# Fitting a nanobody to the greasy face of Rpo11

How do you cover a patch of leucines, phenylalanines and alanines without burying the charged groups around its edge? That is the problem posed by this site on Rpo11, a subunit of archaeal DNA-directed RNA polymerase. All structures and binding effects here are computed rather than measured, and may be mistaken.

The target: MPVKLLKNEGSELRLRLIGEDHTTLQLFRSRLNANPKVEYANYFTGHPDLDEPELFVRVKKGAKADKIVQDLCADIAKEFAGLAN

The starting nanobody: QVQLVESGGGLVQPGGSLRLSCAASGFTISRAMMSWVRQAPGEGFEWVSSIFPFGFTADGDSAKGRFTTSRDDAKNTLYLQMSNLQPEDTGVYYCATFTVRGNRPVVGSWGQGTQVTVSS

This is the structural model for those sequences.
């Protein structure tokens, strides 16, 4: 399984990727931190021997981190759709 | 190096179903942002759906409620399960990768497409 859900507790979301994808993680970090409902987003590699990159997102009270990530995915897809047209 | 090969298209009656496949080589599909895109005769491209490494998917308006995008990481293959097909769904269906430049998605690679024809 390339993605493991580590934590989904309303205002926080942690996902672990199997395998490295810095391009995707960098895009998500940049876009999430620009979102006014996001307090903090980052990724890290974890333990260098065995761990995979992890995306962490914490959002403001009253927002849901998984929905914010889902909405970001929809926005990215629409940007791609504009390029395809 | 990167190749995307679509298959599974064909002729179906309205209300029918098809599953399209996109076999990928030269990269690992589980790490990619990928999309299904279609083109009707004489028209521009229309985004159908996208899939992301985190298990998230996004559907265009035409796909919501009828099409499901998934992947099989072991086979390095992306799928589009289409149901309740209508004549307006007729067209060539492509899979594509996208990557990132300057915090923006850009088109990576396209497949050659597979024809779907829905005719009464």
């Amino acid at each position: 399984m390339p993605v493991k859900l580590l934590k989904n507790e309303g205002s926080e979301l942690r996902l672990r990727l199997i395998g490295e994808d810095h391009t995707t993680l960098q895009l998500f970090r940049s876009r999430l931190n620009a979102n006014p409902k996001v307090e903090y987003a980052n990724y890290f590699t974890g333990h260098p021997d065995l761990d995979e990159p992890e995306l962490f997102v914490r959002v403001k009270k009253g927002a849901k981190a998984d929905k914010i990530v889902q909405d970001l995915c929809a926005d990215i897809a629409k940007e791609f759709a504009g390029l395809a047209n | 190096q990167v190749q995307l090969v679509e298959s599974g298209g064909g002729l179906v009656q309205p209300g029918g179903s098809l599953r399209l496949s996109c076999a990928a080589s030269g990269f690992t599909i589980s790490r990619a942002m990928m999309s299904w895109v279609r083109q009707a005769p004489g028209e521009g491209f229309e985004w159908v759906s996208s899939i992301f490494p985190f298990g998230f998917t996004a559907d265009g308006d035409s796909a919501k409620g009828r099409f499901t995008t998934s992947r099989d990481d072991a086979k390095n293959t992306l799928y589009l399960q289409m149901s309740n097909l209508q004549p307006e769904d007729t067209g060539v269906y492509y899979c594509a990768t996208f990557t990132v430049r300057g915090n923006r998605p850009v088109v990576g690679s396209w497949g050659q497409g597979t024809q779907v024809t829905v005719s009464s």

Numbering runs sequentially along each chain, with no antibody scheme. Each round is compared with the baseline, the best design so far.

## Round 1: F54S

The binder's Phe54, in CDR2, sits in a pocket made by the target's Leu15, Leu17, Leu25, Phe28 and Leu55. Against the baseline, serine is predicted to be worse. The variant cannot be placed reliably, perhaps because a small polar side chain leaves that oily pocket empty.

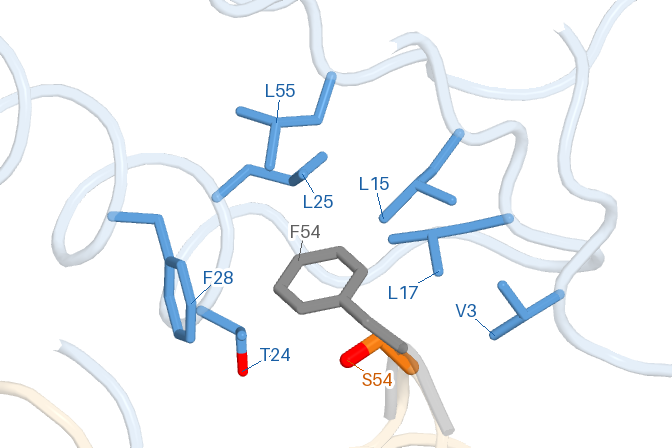
F54S overlaid on the baseline pose near target Leu15, Leu17 and Phe28, with the old side chain gray, the new one orange and the target blue. Here and below, any dashes link polar atoms that lie close in one sampled model; a bond that most other predictions lack is treated as absent in the text.

## Round 2: S30T

Ser30 in the binder's CDR1 touches the target's Pro2. With threonine, predicted binding is preserved. The contact survives, suggesting room for a methyl group, though binder Asn103 loses a hydrogen bond to target Arg31. Serine stays.

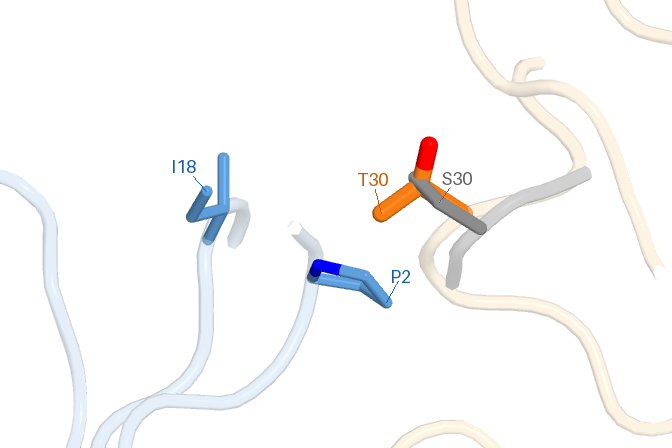
S30T beside target Pro2 and Ile18.

## Round 3: V107A

Val107 in CDR3 rests against the target's Phe80 and Leu83. Introduce alanine and you get no real shift in modelled binding. It only grazes those residues, and the same Asn103 hydrogen bond goes, so neither interaction seems decisive. The baseline stands.

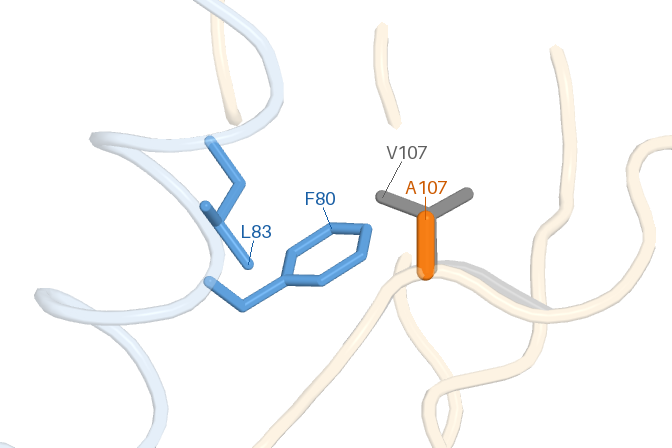
V107A beside target Phe80 and Leu83.

## Round 4: F52R/N103I

The binder's Phe52, in CDR2, meets target Phe28, Cys73, Ile76 and Ala77, while its Asn103, in CDR3, hydrogen-bonds to target Arg31. The pair computes as much weaker binding and is dropped. No dependable arrangement emerges. Burying arginine's charge is a plausible cost, but the replacements cannot be separated.

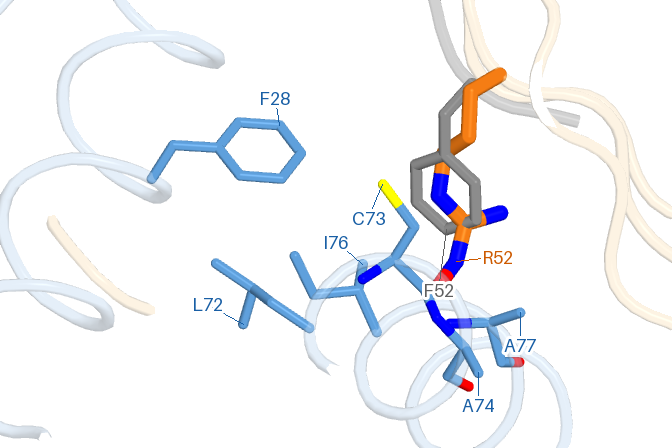
F52R near target Phe28, Cys73, Ile76 and Ala77.

## Round 5: F52I

Here the binder's Phe52 changes alone, at that same nonpolar patch. Under F52I, predicted affinity moves downward, so phenylalanine stays. The pose is again uncertain. Greasiness is apparently not enough, and the flat ring's shape may matter.

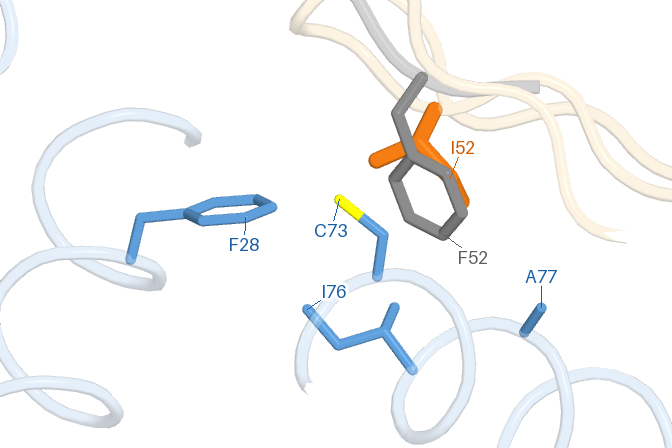
F52I near target Phe28, Cys73, Ile76 and Ala77.

## Round 6: P105I

Pro105 in CDR3 lies against the target's Ile76 and Glu79. Isoleucine is predicted to be better and enters the baseline. It keeps both contacts and adds target Leu83, probably because the longer side chain covers more of the helix's nonpolar face.

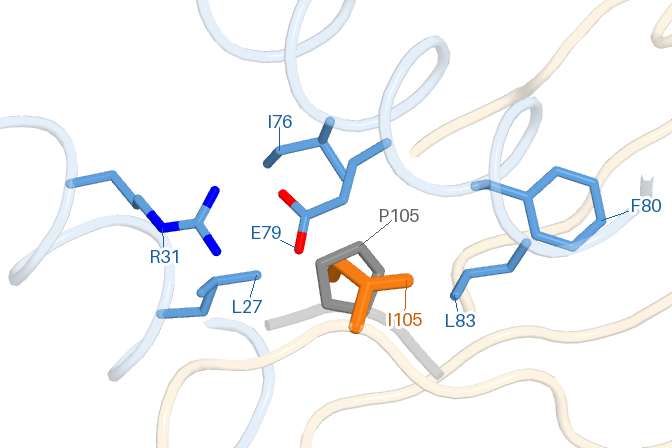
P105I near target Ile76, Glu79 and Leu83.

## Round 7: S35E/T57L

The binder's Ser35, in CDR1, touches target Phe80, and its Thr57, in CDR2, makes a backbone hydrogen bond to target Gln70. Modelled binding is preserved, and the pair is not adopted. Glu35 adds target Ala77, while the binder's framework trades some contacts for others. Leu57 keeps the hydrogen bond, which needs no particular side chain.

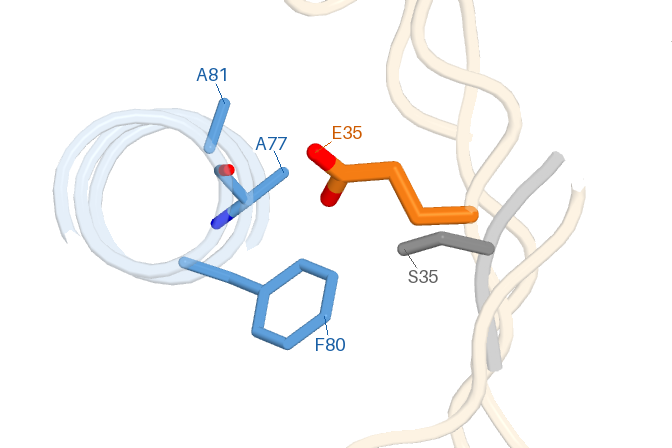
S35E near target Ala77, Phe80 and Ala81.

## Round 8: F54W/I105R

The binder's Phe54 fills the leucine-lined pocket, and its Ile105 covers target Ile76, Glu79 and Leu83. Introduce both replacements and you get a steep decline in predicted binding, so neither is kept. The complex has no trustworthy geometry. Tryptophan may crowd the pocket, arginine may suit the helix poorly, or both.

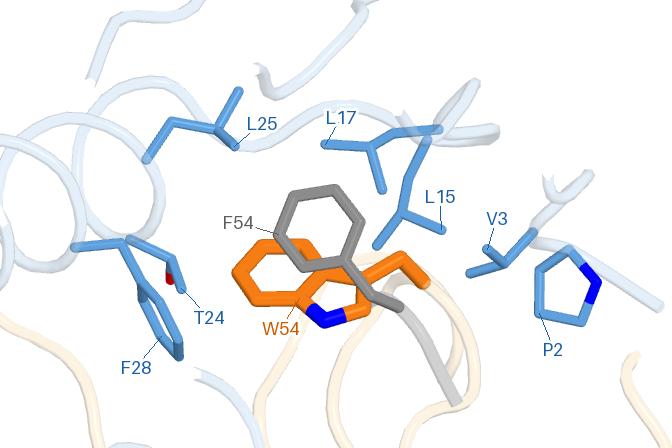
F54W near target Leu15, Leu17, Leu25 and Phe28.

## Round 9: F98M

Phe98 in CDR3 contacts the target's Ile76 and Phe80. Methionine computes as essentially unaltered binding, leaving the baseline in place. It retains only Phe80, while binder Met33 picks up Ile76 and two contacts elsewhere lapse. An aromatic ring seems optional here.

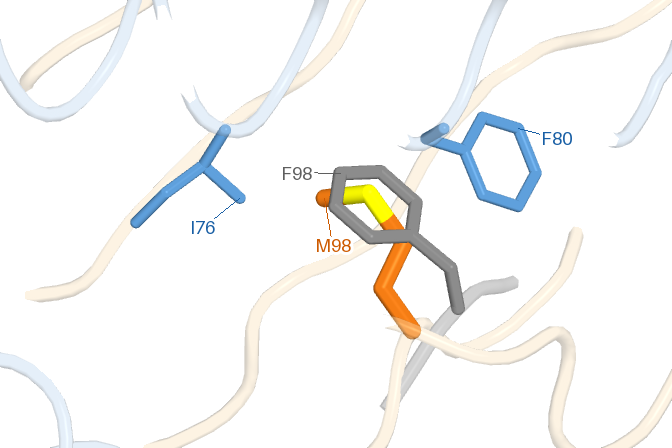
F98M beside target Ile76 and Phe80.

## Round 10: F52D/F54A

The binder's Phe52 lies on target Cys73, Ile76 and Ala77, and its Phe54 occupies the adjacent pocket. Under this pair, predicted affinity falls sharply, and both rings stay. The variant finds no convincing pose, plausibly because it sheds two large nonpolar groups and brings a charge to a greasy surface.

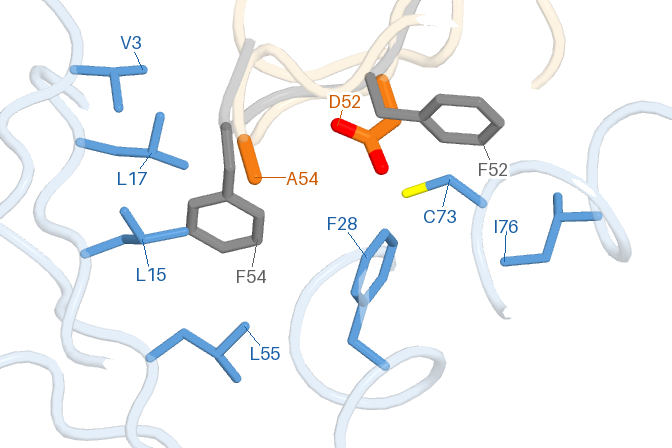
F52D/F54A overlaid on the baseline pose near target Leu15, Leu17, Phe28, Cys73 and Ile76.

## Round 11: P53F/F56Y

In CDR2, Pro53 now touches the target's Leu17, and Phe56 lies along the target's Val69, Gln70 and Cys73. The pair is predicted to be better and becomes the baseline.

Phe53 reaches target Leu17, Thr24 and Leu25, while Tyr56 keeps its predecessor's partners. Binder Phe54 gives up target Leu25 and Leu55 for Val69 and Cys73. The extra nonpolar coverage may help, though neither replacement is tested alone.

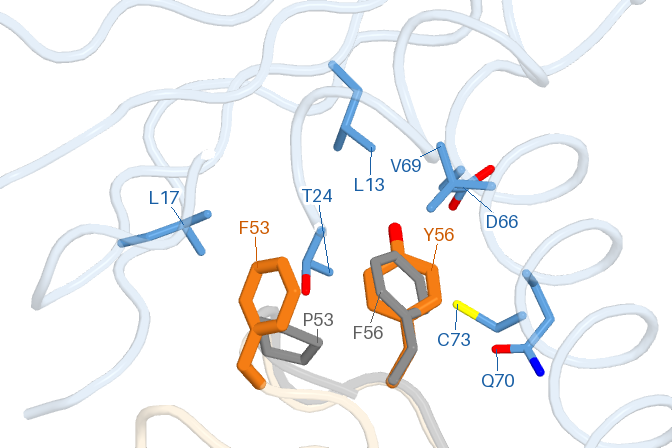
P53F/F56Y near target Leu17, Thr24, Asp66, Val69, Gln70 and Cys73.

## Round 12: N103L

The binder's Asn103 makes a backbone hydrogen bond to target Arg31. With leucine, predicted binding is preserved, and the baseline holds. Leu103 instead leans on target Gln26 and Leu27, apparently an even trade of polar contact for packing.

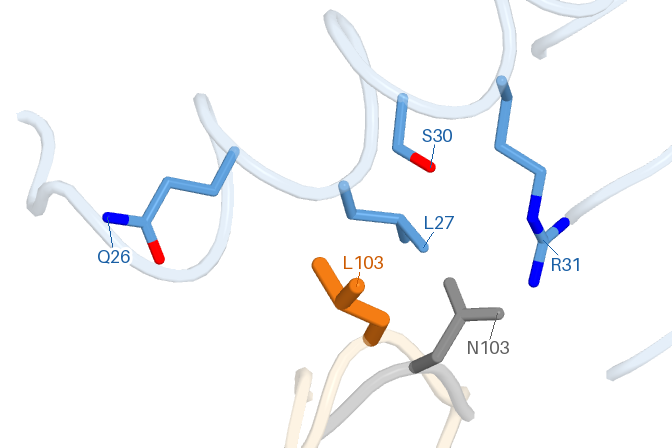
N103L near target Gln26, Leu27, Ser30 and Arg31.

## Round 13: F54A

The binder's Phe54 now touches target Val3, Leu15, Leu17, Phe28, Val69 and Cys73. Introduce alanine and you get an improvement in predicted binding, which is carried forward.

Ala54 touches only target Val3, but binder Phe53 gains target Glu20 and Phe28 while releasing Leu25. The binder's Arg31 also hydrogen-bonds to the backbone of target Gly19. Earlier attempts to shrink position 54 had proline next door. With Phe53 available to fill the pocket, a second ring may just be in the way.

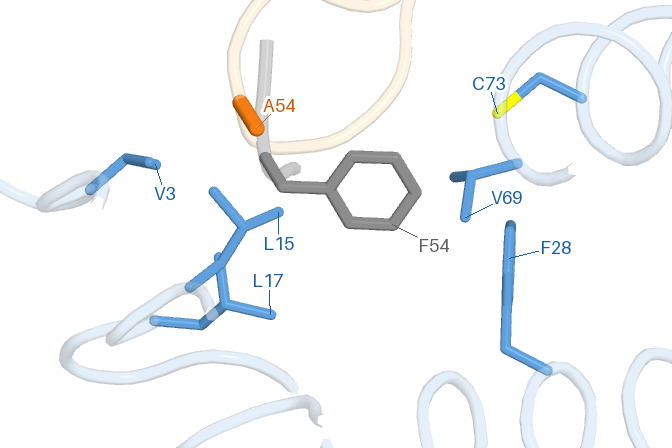
F54A near target Val3, Leu15, Leu17 and Phe28.

## Round 14: F52L/V107P

The binder's Phe52 covers target Cys73, Ile76 and Ala77, and its Val107 meets target Phe80 and Leu83. The computed result is far weaker binding, and the pair is discarded. Leu52 loses Ala77, and Pro107 only brushes its partners. Earlier rounds cast suspicion on losing the ring, but proline could also distort CDR3.

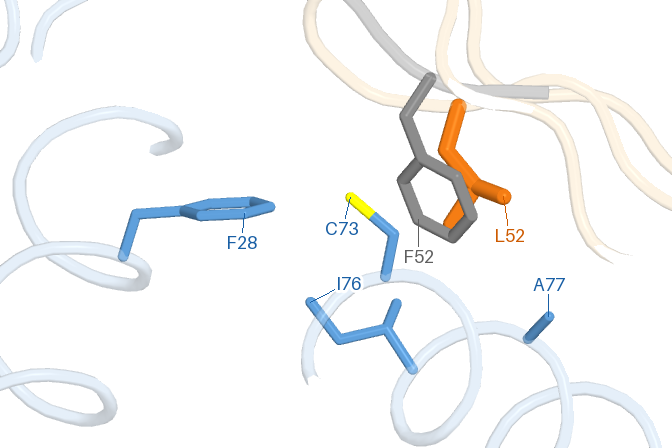
F52L near target Phe28, Cys73, Ile76 and Ala77.

## Round 15: F98I/N103L

The binder's Phe98 touches target Ile76 and Phe80, and its Asn103 bonds through the backbone to target Arg31. Under this pair, modelled affinity moves upward, and both join the baseline.

Ile98 keeps Phe80, Leu103 meets target Gln26 and Ser30, and binder Val107 gains target Ala84. CDR3 may be settling more comfortably. N103L was neutral on an earlier baseline, but the changed background prevents crediting F98I alone.

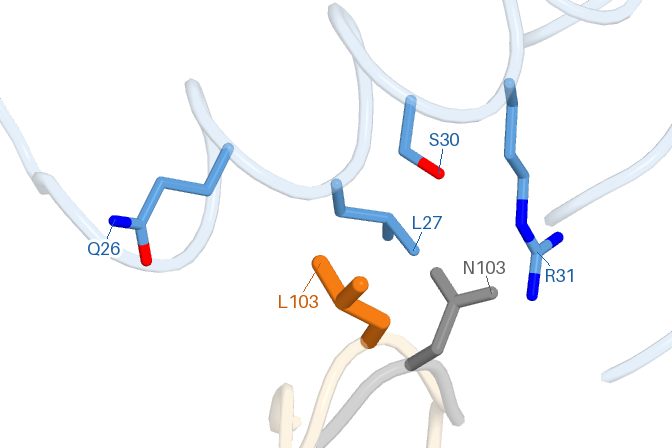
N103L near target Gln26, Leu27, Ser30 and Arg31.

## Round 16: R31P/S35M

In CDR1, Arg31 hydrogen-bonds to the backbone of target Gly19, and Ser35 touches target Phe80. The pair is predicted to be far worse and is rejected. Pro31 touches target Gly19 and Glu20 but cannot donate that bond. Met35 still meets Phe80, while binder Val37 and Trp47 lose it. Either change could be responsible.

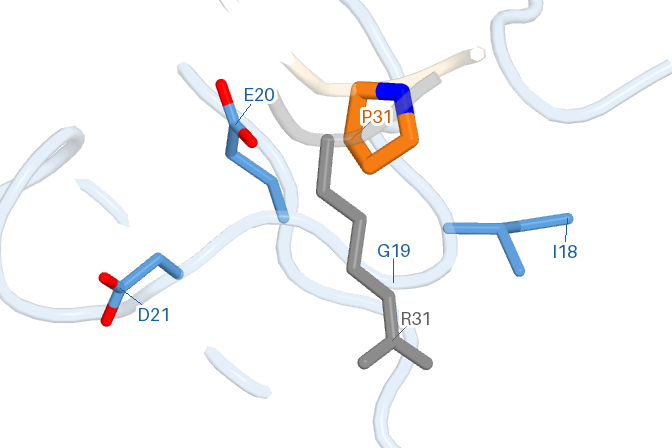
R31P beside target Gly19, Glu20 and Asp21.

## Round 17: S35G/R104Q

The binder's Ser35 contacts target Phe80, while its Arg104, in CDR3, only skims target Leu27 and Arg31. Predicted binding is diminished, so the baseline remains. Gly35 makes no lasting contact, and Gln104 just brushes Leu27. Binder Trp47 loses target Phe80 and binder Phe52 loses target Ala77, hinting at looser packing that cannot be pinned on either replacement.

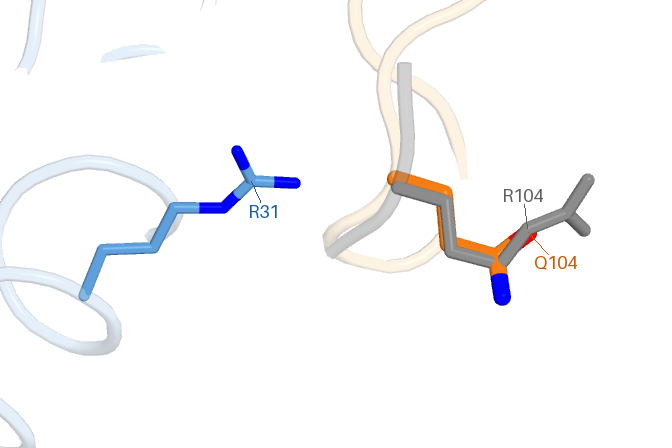
R104Q near target Arg31.

## The resulting design

The best design overall comes from round 15 and carries P53F/A54 in CDR2 through P53F/F54A, along with F56Y/F98I/N103L/P105I. It is predicted to bind far better than the start, with a confidently modelled interface.

Its sequence: QVQLVESGGGLVQPGGSLRLSCAASGFTISRAMMSWVRQAPGEGFEWVSSIFFAGYTADGDSAKGRFTTSRDDAKNTLYLQMSNLQPEDTGVYYCATITVRGLRIVVGSWGQGTQVTVSS

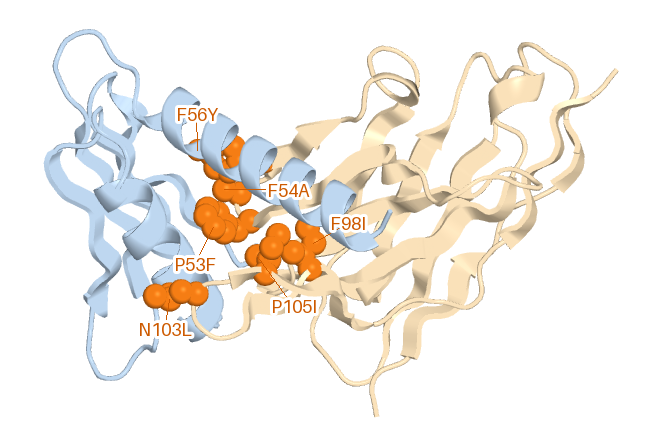
The final complex, with the target pale blue, the binder pale orange and the side chains that differ from the start as orange spheres.

## What this target wants

The predictions favor a carefully shaped nonpolar CDR2. Binder Phe52 covers target Cys73, Ile76 and Ala77, and every variant lacking it scores lower. One more ring belongs in the pocket of target Leu15, Leu17, Phe28 and Leu55, best supplied here by Phe53 with a small Ala54 beside it. Binder Tyr56 lies along target Val69, Gln70 and Cys73 and hydrogen-bonds to Asp66.

In CDR3, the models favor aliphatic side chains. Binder Ile105 has the clearest individual support and joins Ile98, Val107 and the framework's Val37 and Trp47 around target Phe80. Binder Leu103 covers target Gln26 and Ser30.

The predictions also favor keeping the binder's Arg31 and Ser35, and avoiding charges at 52 and 105 or prolines at 31 and 107, though these warnings rest on paired replacements. Above all, avoid shrinking position 54 unless a neighbor can fill the pocket.